The binder covers a mixed surface on HesB, an Fe-S cluster assembly protein from Paenibacillus: a patch of aromatic side chains, a short acidic helix beside it, and a loop bearing both positive and negative charges.

Target sequence: MKLEVTERAVACLQGEWGFEPGEFIRVYARYAGGGAEPYVLGIQKERPRGDGRQESTVAGGMTFFIEEGDMWFVQDKKVTIDATGPDIQFVLE

Starting minibinder, 91 residues: SNRARLLKVLPFLLKSTKYVAQKIREEPDVDRQRRKLAYFVDTVREEVPEPFVQAYADRLEDVLANAPPERFKEEAVRVLEEFIAEIQRQQ

The binder's first helix lies across the aromatic patch of target Tyr31, Tyr39, Trp72 and Phe73, while its second reaches target Asp51, Glu68 and Asp70. All structures and outcomes here are computed rather than measured, reflecting how a structure prediction model rates each variant's interface. Each design is made from, and compared with, the best so far, called the parent.

## Design 1: Positions 5 and 19

Arg5 to Ala with Tyr19 to Trp ranks worse. In the parent, Arg5 rests against target Tyr31, and Tyr19 against target Met71 and Trp72. The variant cannot be placed reliably, so its contacts offer no explanation.

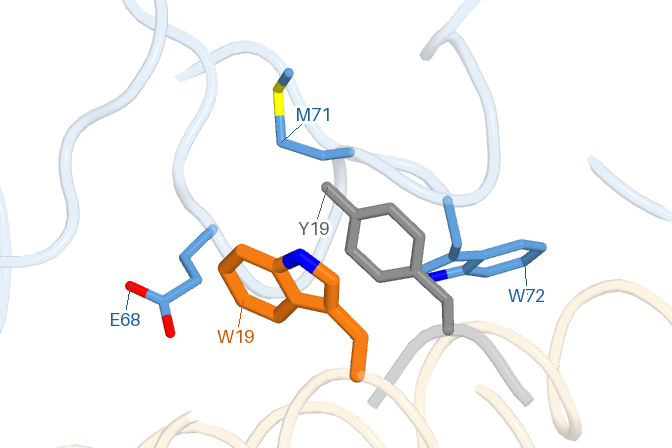
Tyr19 to Trp, with the old side chain gray, the new one orange, and target Glu68, Met71 and Trp72 blue. In every panel, a dashed line is a polar contact in that particular model; the discussion ignores those that don't recur across predictions.

## Design 2: Positions 19 and 35

With Tyr19 to Trp and Arg35 to Ser, predicted binding is improved. Trp19 keeps the contacts with target Met71 and Trp72, reaches Gln75, and hydrogen bonds to the Glu68 backbone. Ser35 replaces a salt bridge to target Asp51 with a hydrogen bond. The larger indole ring is a plausible source of the gain, though its effect is not isolated. Both substitutions carry forward.

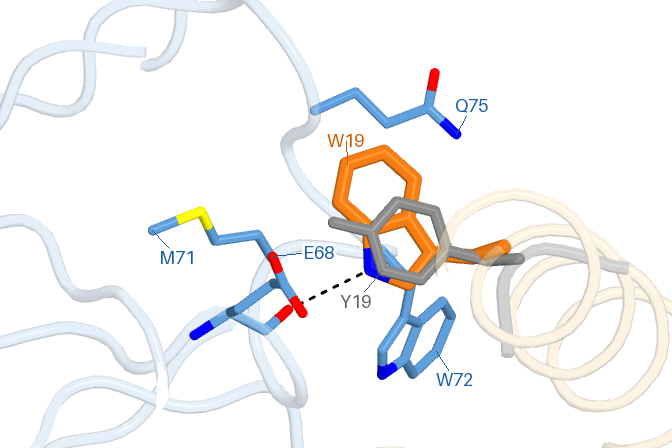
Tyr19 to Trp beside target Glu68, Met71, Trp72 and Gln75.

## Design 3: Positions 5, 8, 15 and 47

Arg5 to Met, Lys8 to Val, Lys15 to Tyr and Glu47 to Leu together make predicted affinity fall sharply. The parent's Arg5 and Lys8 meet target Tyr31 and Pro38 respectively, and its Lys15 lies along target Trp72 while hydrogen bonding to the Phe73 backbone. No dependable binding arrangement emerges, and the loss cannot be assigned to one substitution.

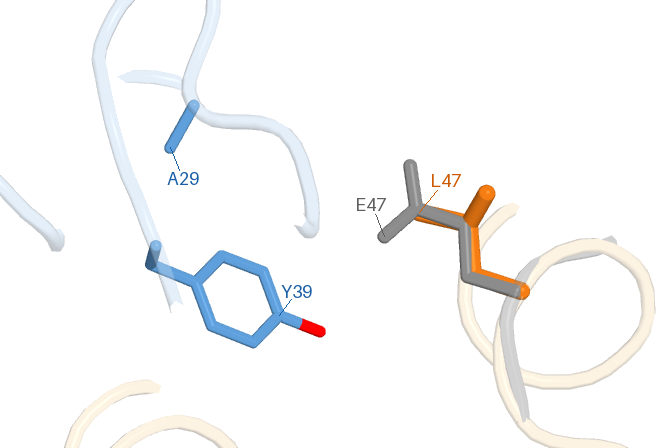
Glu47 to Leu, overlaid on the parent's pose, near target Ala29 and Tyr39.

## Design 4: Positions 12 and 35

Phe12 to His plus Ser35 to Glu ranks far worse. Phe12 normally sits among target Pro38, Tyr39, Trp72 and Phe73, a hydrophobic setting that may suit histidine poorly. Glutamate could also repel target Asp51, the serine's partner. Both ideas are inferences, since the variant's placement is uncertain.

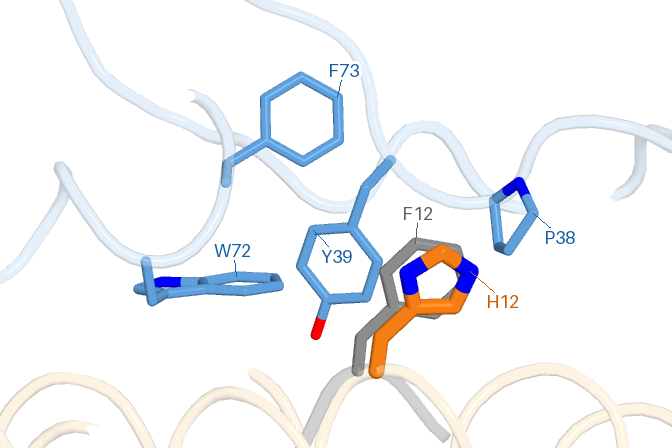
Phe12 to His among target Pro38, Tyr39, Trp72 and Phe73.

## Design 5: Position 16

Predicted affinity rises when Ser16 changes to Arg. Both side chains touch target Trp72, but arginine's length and positive charge may suit the aromatic face better. Elsewhere, binder Val9 moves from target Tyr31 to Pro38, and target Tyr31 loses binder Arg5 but gains a backbone hydrogen bond with binder Glu47. This becomes the parent.

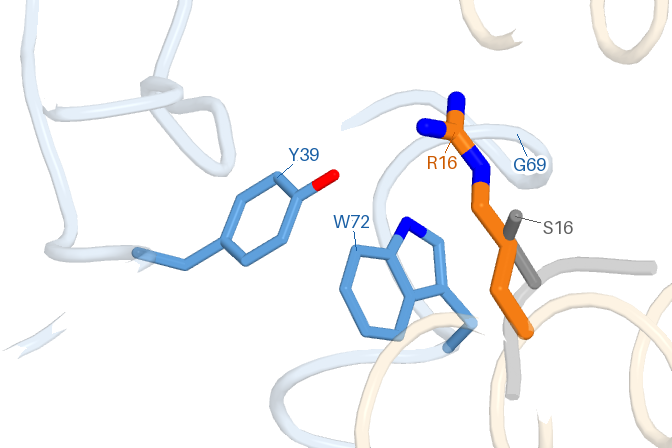
Ser16 to Arg near target Tyr39, Gly69 and Trp72.

## Design 6: Positions 5 and 16

Arg5 to Tyr with Arg16 to Glu greatly reduces predicted binding. The parent's Arg5 only grazes target Gly33 and Gly34, whereas Arg16 leans on target Trp72. A carboxylate may be unwelcome beside that ring, but there is no trustworthy complex to check.

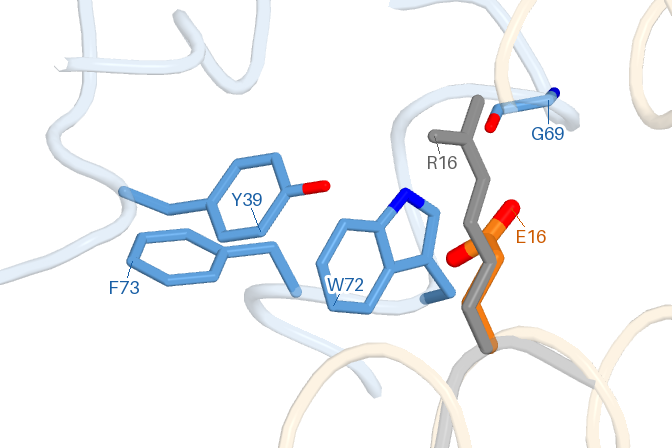
Arg16 to Glu, overlaid on the parent's pose, near target Tyr39, Trp72 and Phe73.

## Design 7: Positions 16 and 23

Changing Arg16 to Leu and Lys23 to Arg gives a design that ranks far worse. The original residues contact target Trp72 and Glu68 respectively, and their replacements cannot be located with confidence. Hydrophobic bulk may be insufficient at position 16, although the second substitution could also matter.

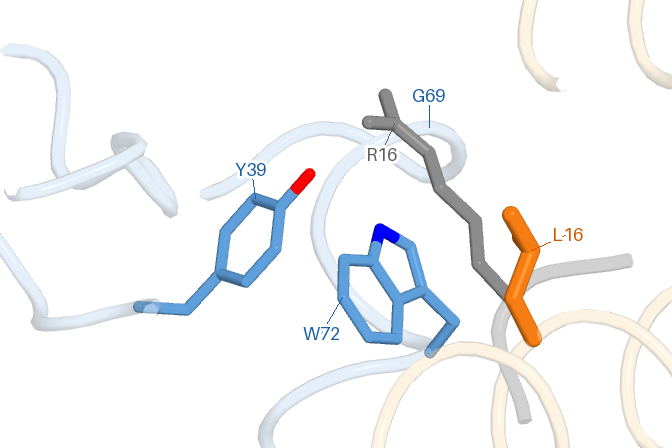
Arg16 to Leu beside target Tyr39, Gly69 and Trp72.

## Design 8: Position 23

With Lys23 to Asn alone, predicted affinity decreases. Lysine lies against target Glu68, close to the like charge of target Arg53, while asparagine hydrogen bonds to Glu68. That bond apparently does not make up for losing a long, positive side chain.

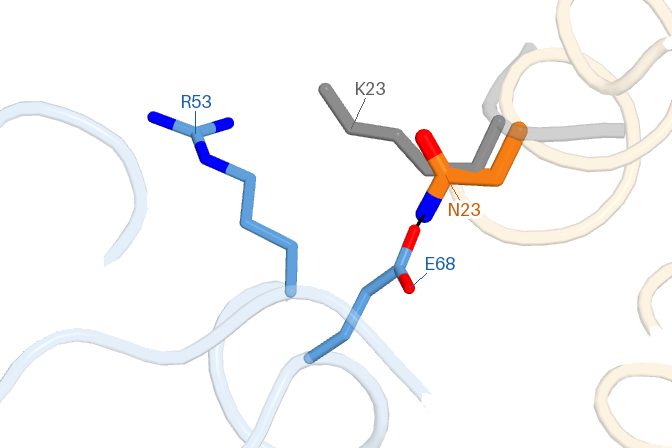
Lys23 to Asn with target Arg53 and Glu68.

## Design 9: Positions 16, 23, 36 and 39

Arg16 to Tyr, Lys23 to Leu, Lys36 to Ser and Tyr39 to Trp together rank far worse. All the new residues still touch the target. However, Ser36 makes a hydrogen bond to target Glu68 in place of a salt bridge, and Trp39, despite broad contact, loses the hydrogen bonds to target Arg26 and Asp70. Packing seems a poor replacement for these polar interactions.

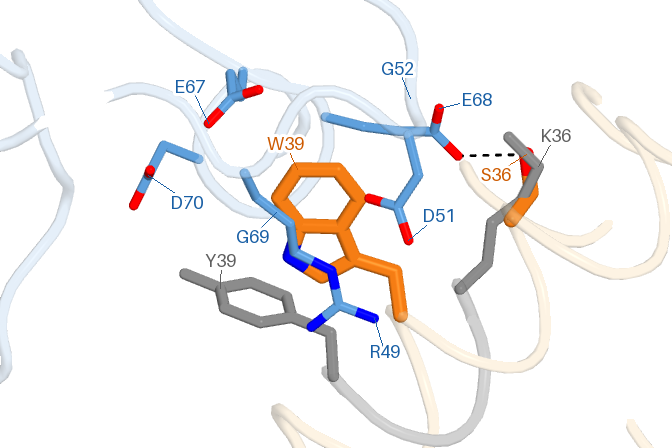
Tyr39 to Trp and Lys36 to Ser near target Arg49, Asp51, Glu67, Glu68 and Asp70.

## Design 10: Position 35

Returning Ser35 to Arg leaves predicted binding essentially unchanged. Arginine rests against target Asp51 where serine made a hydrogen bond. This tolerance suggests that Trp19 supplied the gain in design 2. The parent keeps serine.

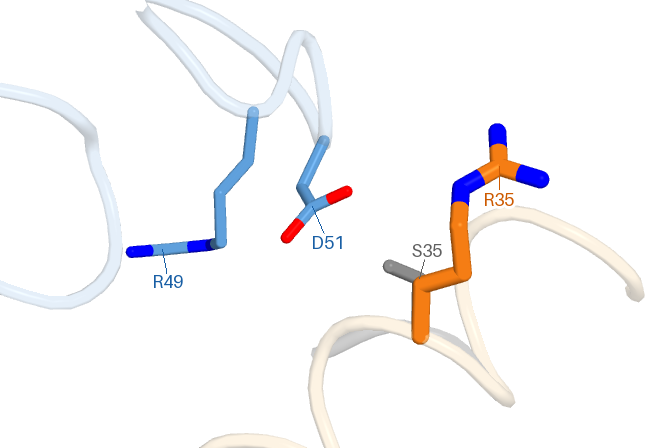
Ser35 to Arg beside target Arg49 and Asp51.

## Design 11: Positions 12 and 39

Phe12 to Leu with Tyr39 to His reduces predicted binding. Leu12 stays in the aromatic patch but misses target Phe73. His39 merely brushes target Arg49, without tyrosine's hydrogen bonds. Either smaller side chain may lack the necessary reach.

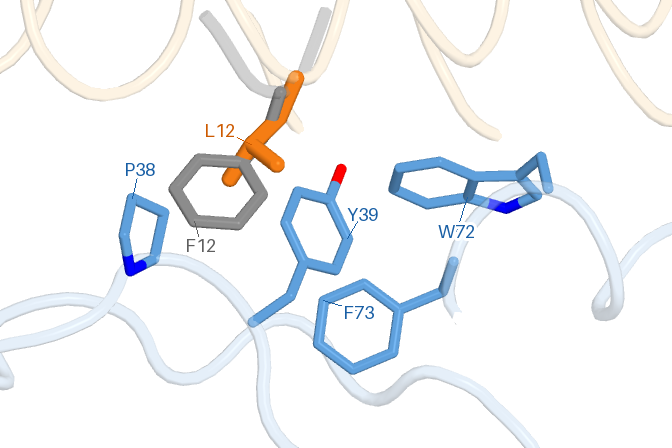
Phe12 to Leu among target Pro38, Tyr39, Trp72 and Phe73.

## Design 12: Positions 43 and 65

Thr43 to Arg with Ala65 to Arg ranks better. These sites, in the second and third helices, make no consistent target contact before or after. Binder Tyr39 gains packing against target Asp70, but the contacts do not clearly explain the improvement. Both substitutions are kept.

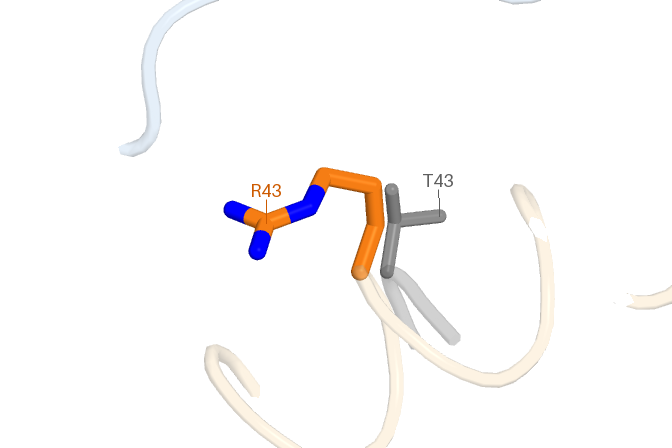
Thr43 to Arg, with no target residue close enough to draw.

## Design 13: Positions 8 and 39

After Lys8 to Asp and Tyr39 to Arg, predicted affinity falls. Position 8 only skims the target either way. Arg39 forms a salt bridge with target Asp51, but gives up the hydrogen bonds to target Arg26 and Asp70 and approaches the target's positive Arg49, probably an unfavorable exchange.

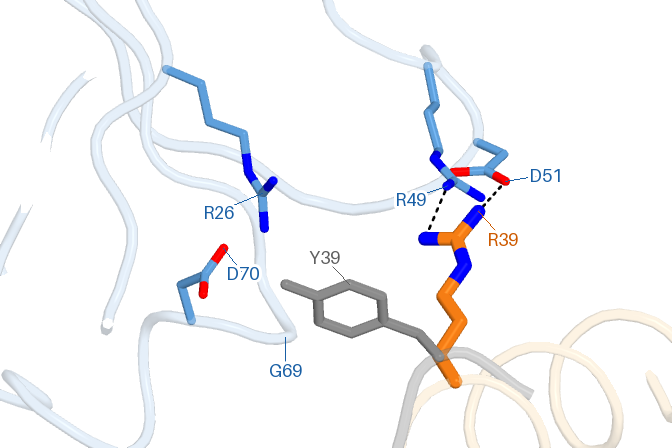
Tyr39 to Arg near target Arg26, Arg49, Asp51 and Asp70.

## Design 14: Position 29

Asp29 to Ser ranks about the same. Neither residue at this loop position engages the target steadily, which fits the outcome. The parent retains aspartate.

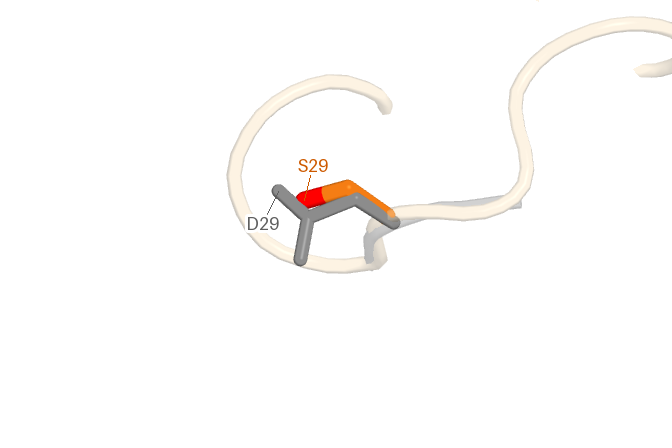
Asp29 to Ser, with no target residue near enough to show.

## Design 15: Positions 22, 47, 57 and 90

With Gln22 to Glu, Glu47 to Ser, Ala57 to Leu and Gln90 to Arg, predicted affinity increases. None of the new residues holds a target contact, and Ser47 gives up glutamate's contacts with target Tyr31 and Tyr39. The benefit may be indirect: binder Arg5 returns to target Tyr31 and binder Glu27 pairs with target Arg53, although binder Tyr39 loses its bond to target Arg26. All four carry forward, with their individual effects unresolved.

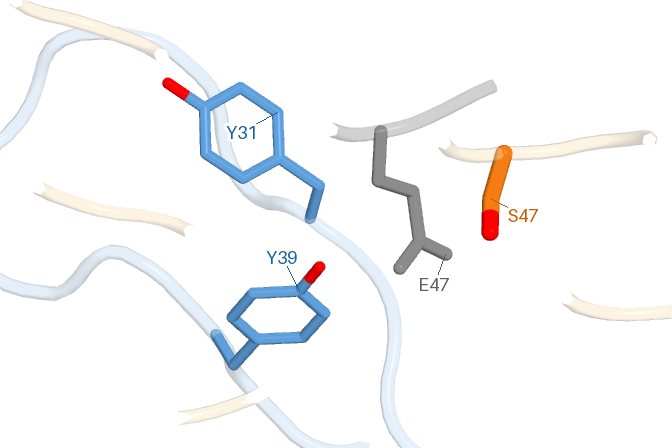
Glu47 to Ser near target Tyr31 and Tyr39.

## Design 16: Positions 35 and 39

Ser35 to Glu with Tyr39 to Lys ranks far worse. Glu35 puts negative charge against target Asp51. Lys39 forms a salt bridge with target Glu67 but loses tyrosine's contacts with Gly50, Gly69 and Asp70. Binder Phe12 also slips off target Phe73, suggesting that the disturbance spreads to the first helix.

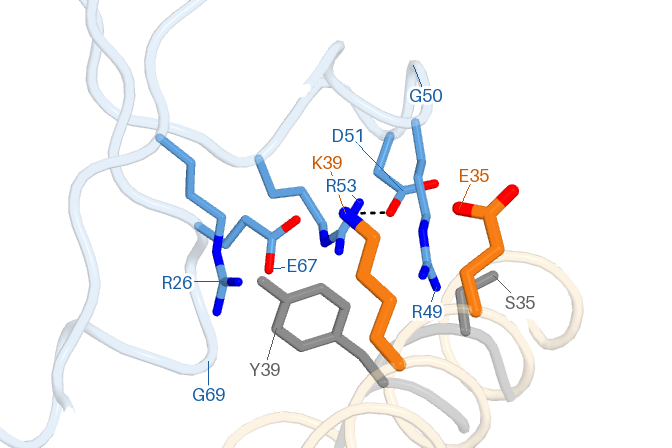
Tyr39 to Lys and Ser35 to Glu near target Arg49, Asp51 and Glu67.

## Design 17: Positions 32 and 43

When Arg32 changes to Pro and Arg43 to Lys, predicted affinity decreases steeply. In the current parent, Arg32 forms a salt bridge with target Asp51, and Arg43 now forms one with target Glu46. Neither replacement maintains contact, and binder Glu27 loses target Arg53. The lost charge pairs may account for the drop, and proline may also distort the second helix.

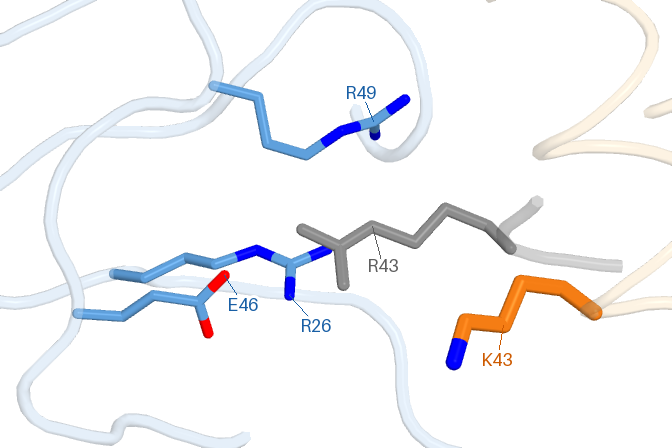
Arg43 to Lys near target Arg26, Glu46 and Arg49.

## What this target wants

Design 15 is the best overall, ranking far better than the start, with a confidently predicted interface. It carries Ser16 to Arg, Tyr19 to Trp, Gln22 to Glu, Arg35 to Ser, Thr43 to Arg, Glu47 to Ser, Ala57 to Leu, Ala65 to Arg and Gln90 to Arg.

Final sequence: SNRARLLKVLPFLLKRTKWVAEKIREEPDVDRQRSKLAYFVDRVRESVPEPFVQAYLDRLEDVLRNAPPERFKEEAVRVLEEFIAEIQRRQ

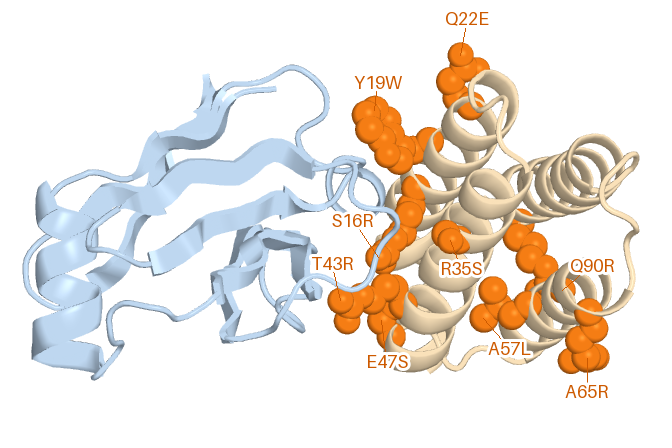
The final complex, with the target pale blue, the binder pale orange, and side chains that differ from the start as orange spheres.

On the binder's first helix, the predictions favor surrounding target Trp72 with large aromatics at positions 12 and 19 and long, positive side chains at 15 and 16. Lysine at 23 suits target Glu68. The preferences at 16 and 23 have support from single substitutions, while the others rest on combined changes.

On the second helix, they favor tyrosine at 39, which both packs and hydrogen bonds around target Glu67 and Asp70. Positive residues at 32, 36 and 43 complement target Asp51, Glu68 and Glu46, and position 35 accepts serine or arginine.

The predictions argue against acidic residues at binder positions 16 and 35, smaller side chains at 12, proline at 32, and replacing binder Tyr39. Every design that replaces this tyrosine ranks worse, even when it gains a salt bridge, although each also carries other substitutions.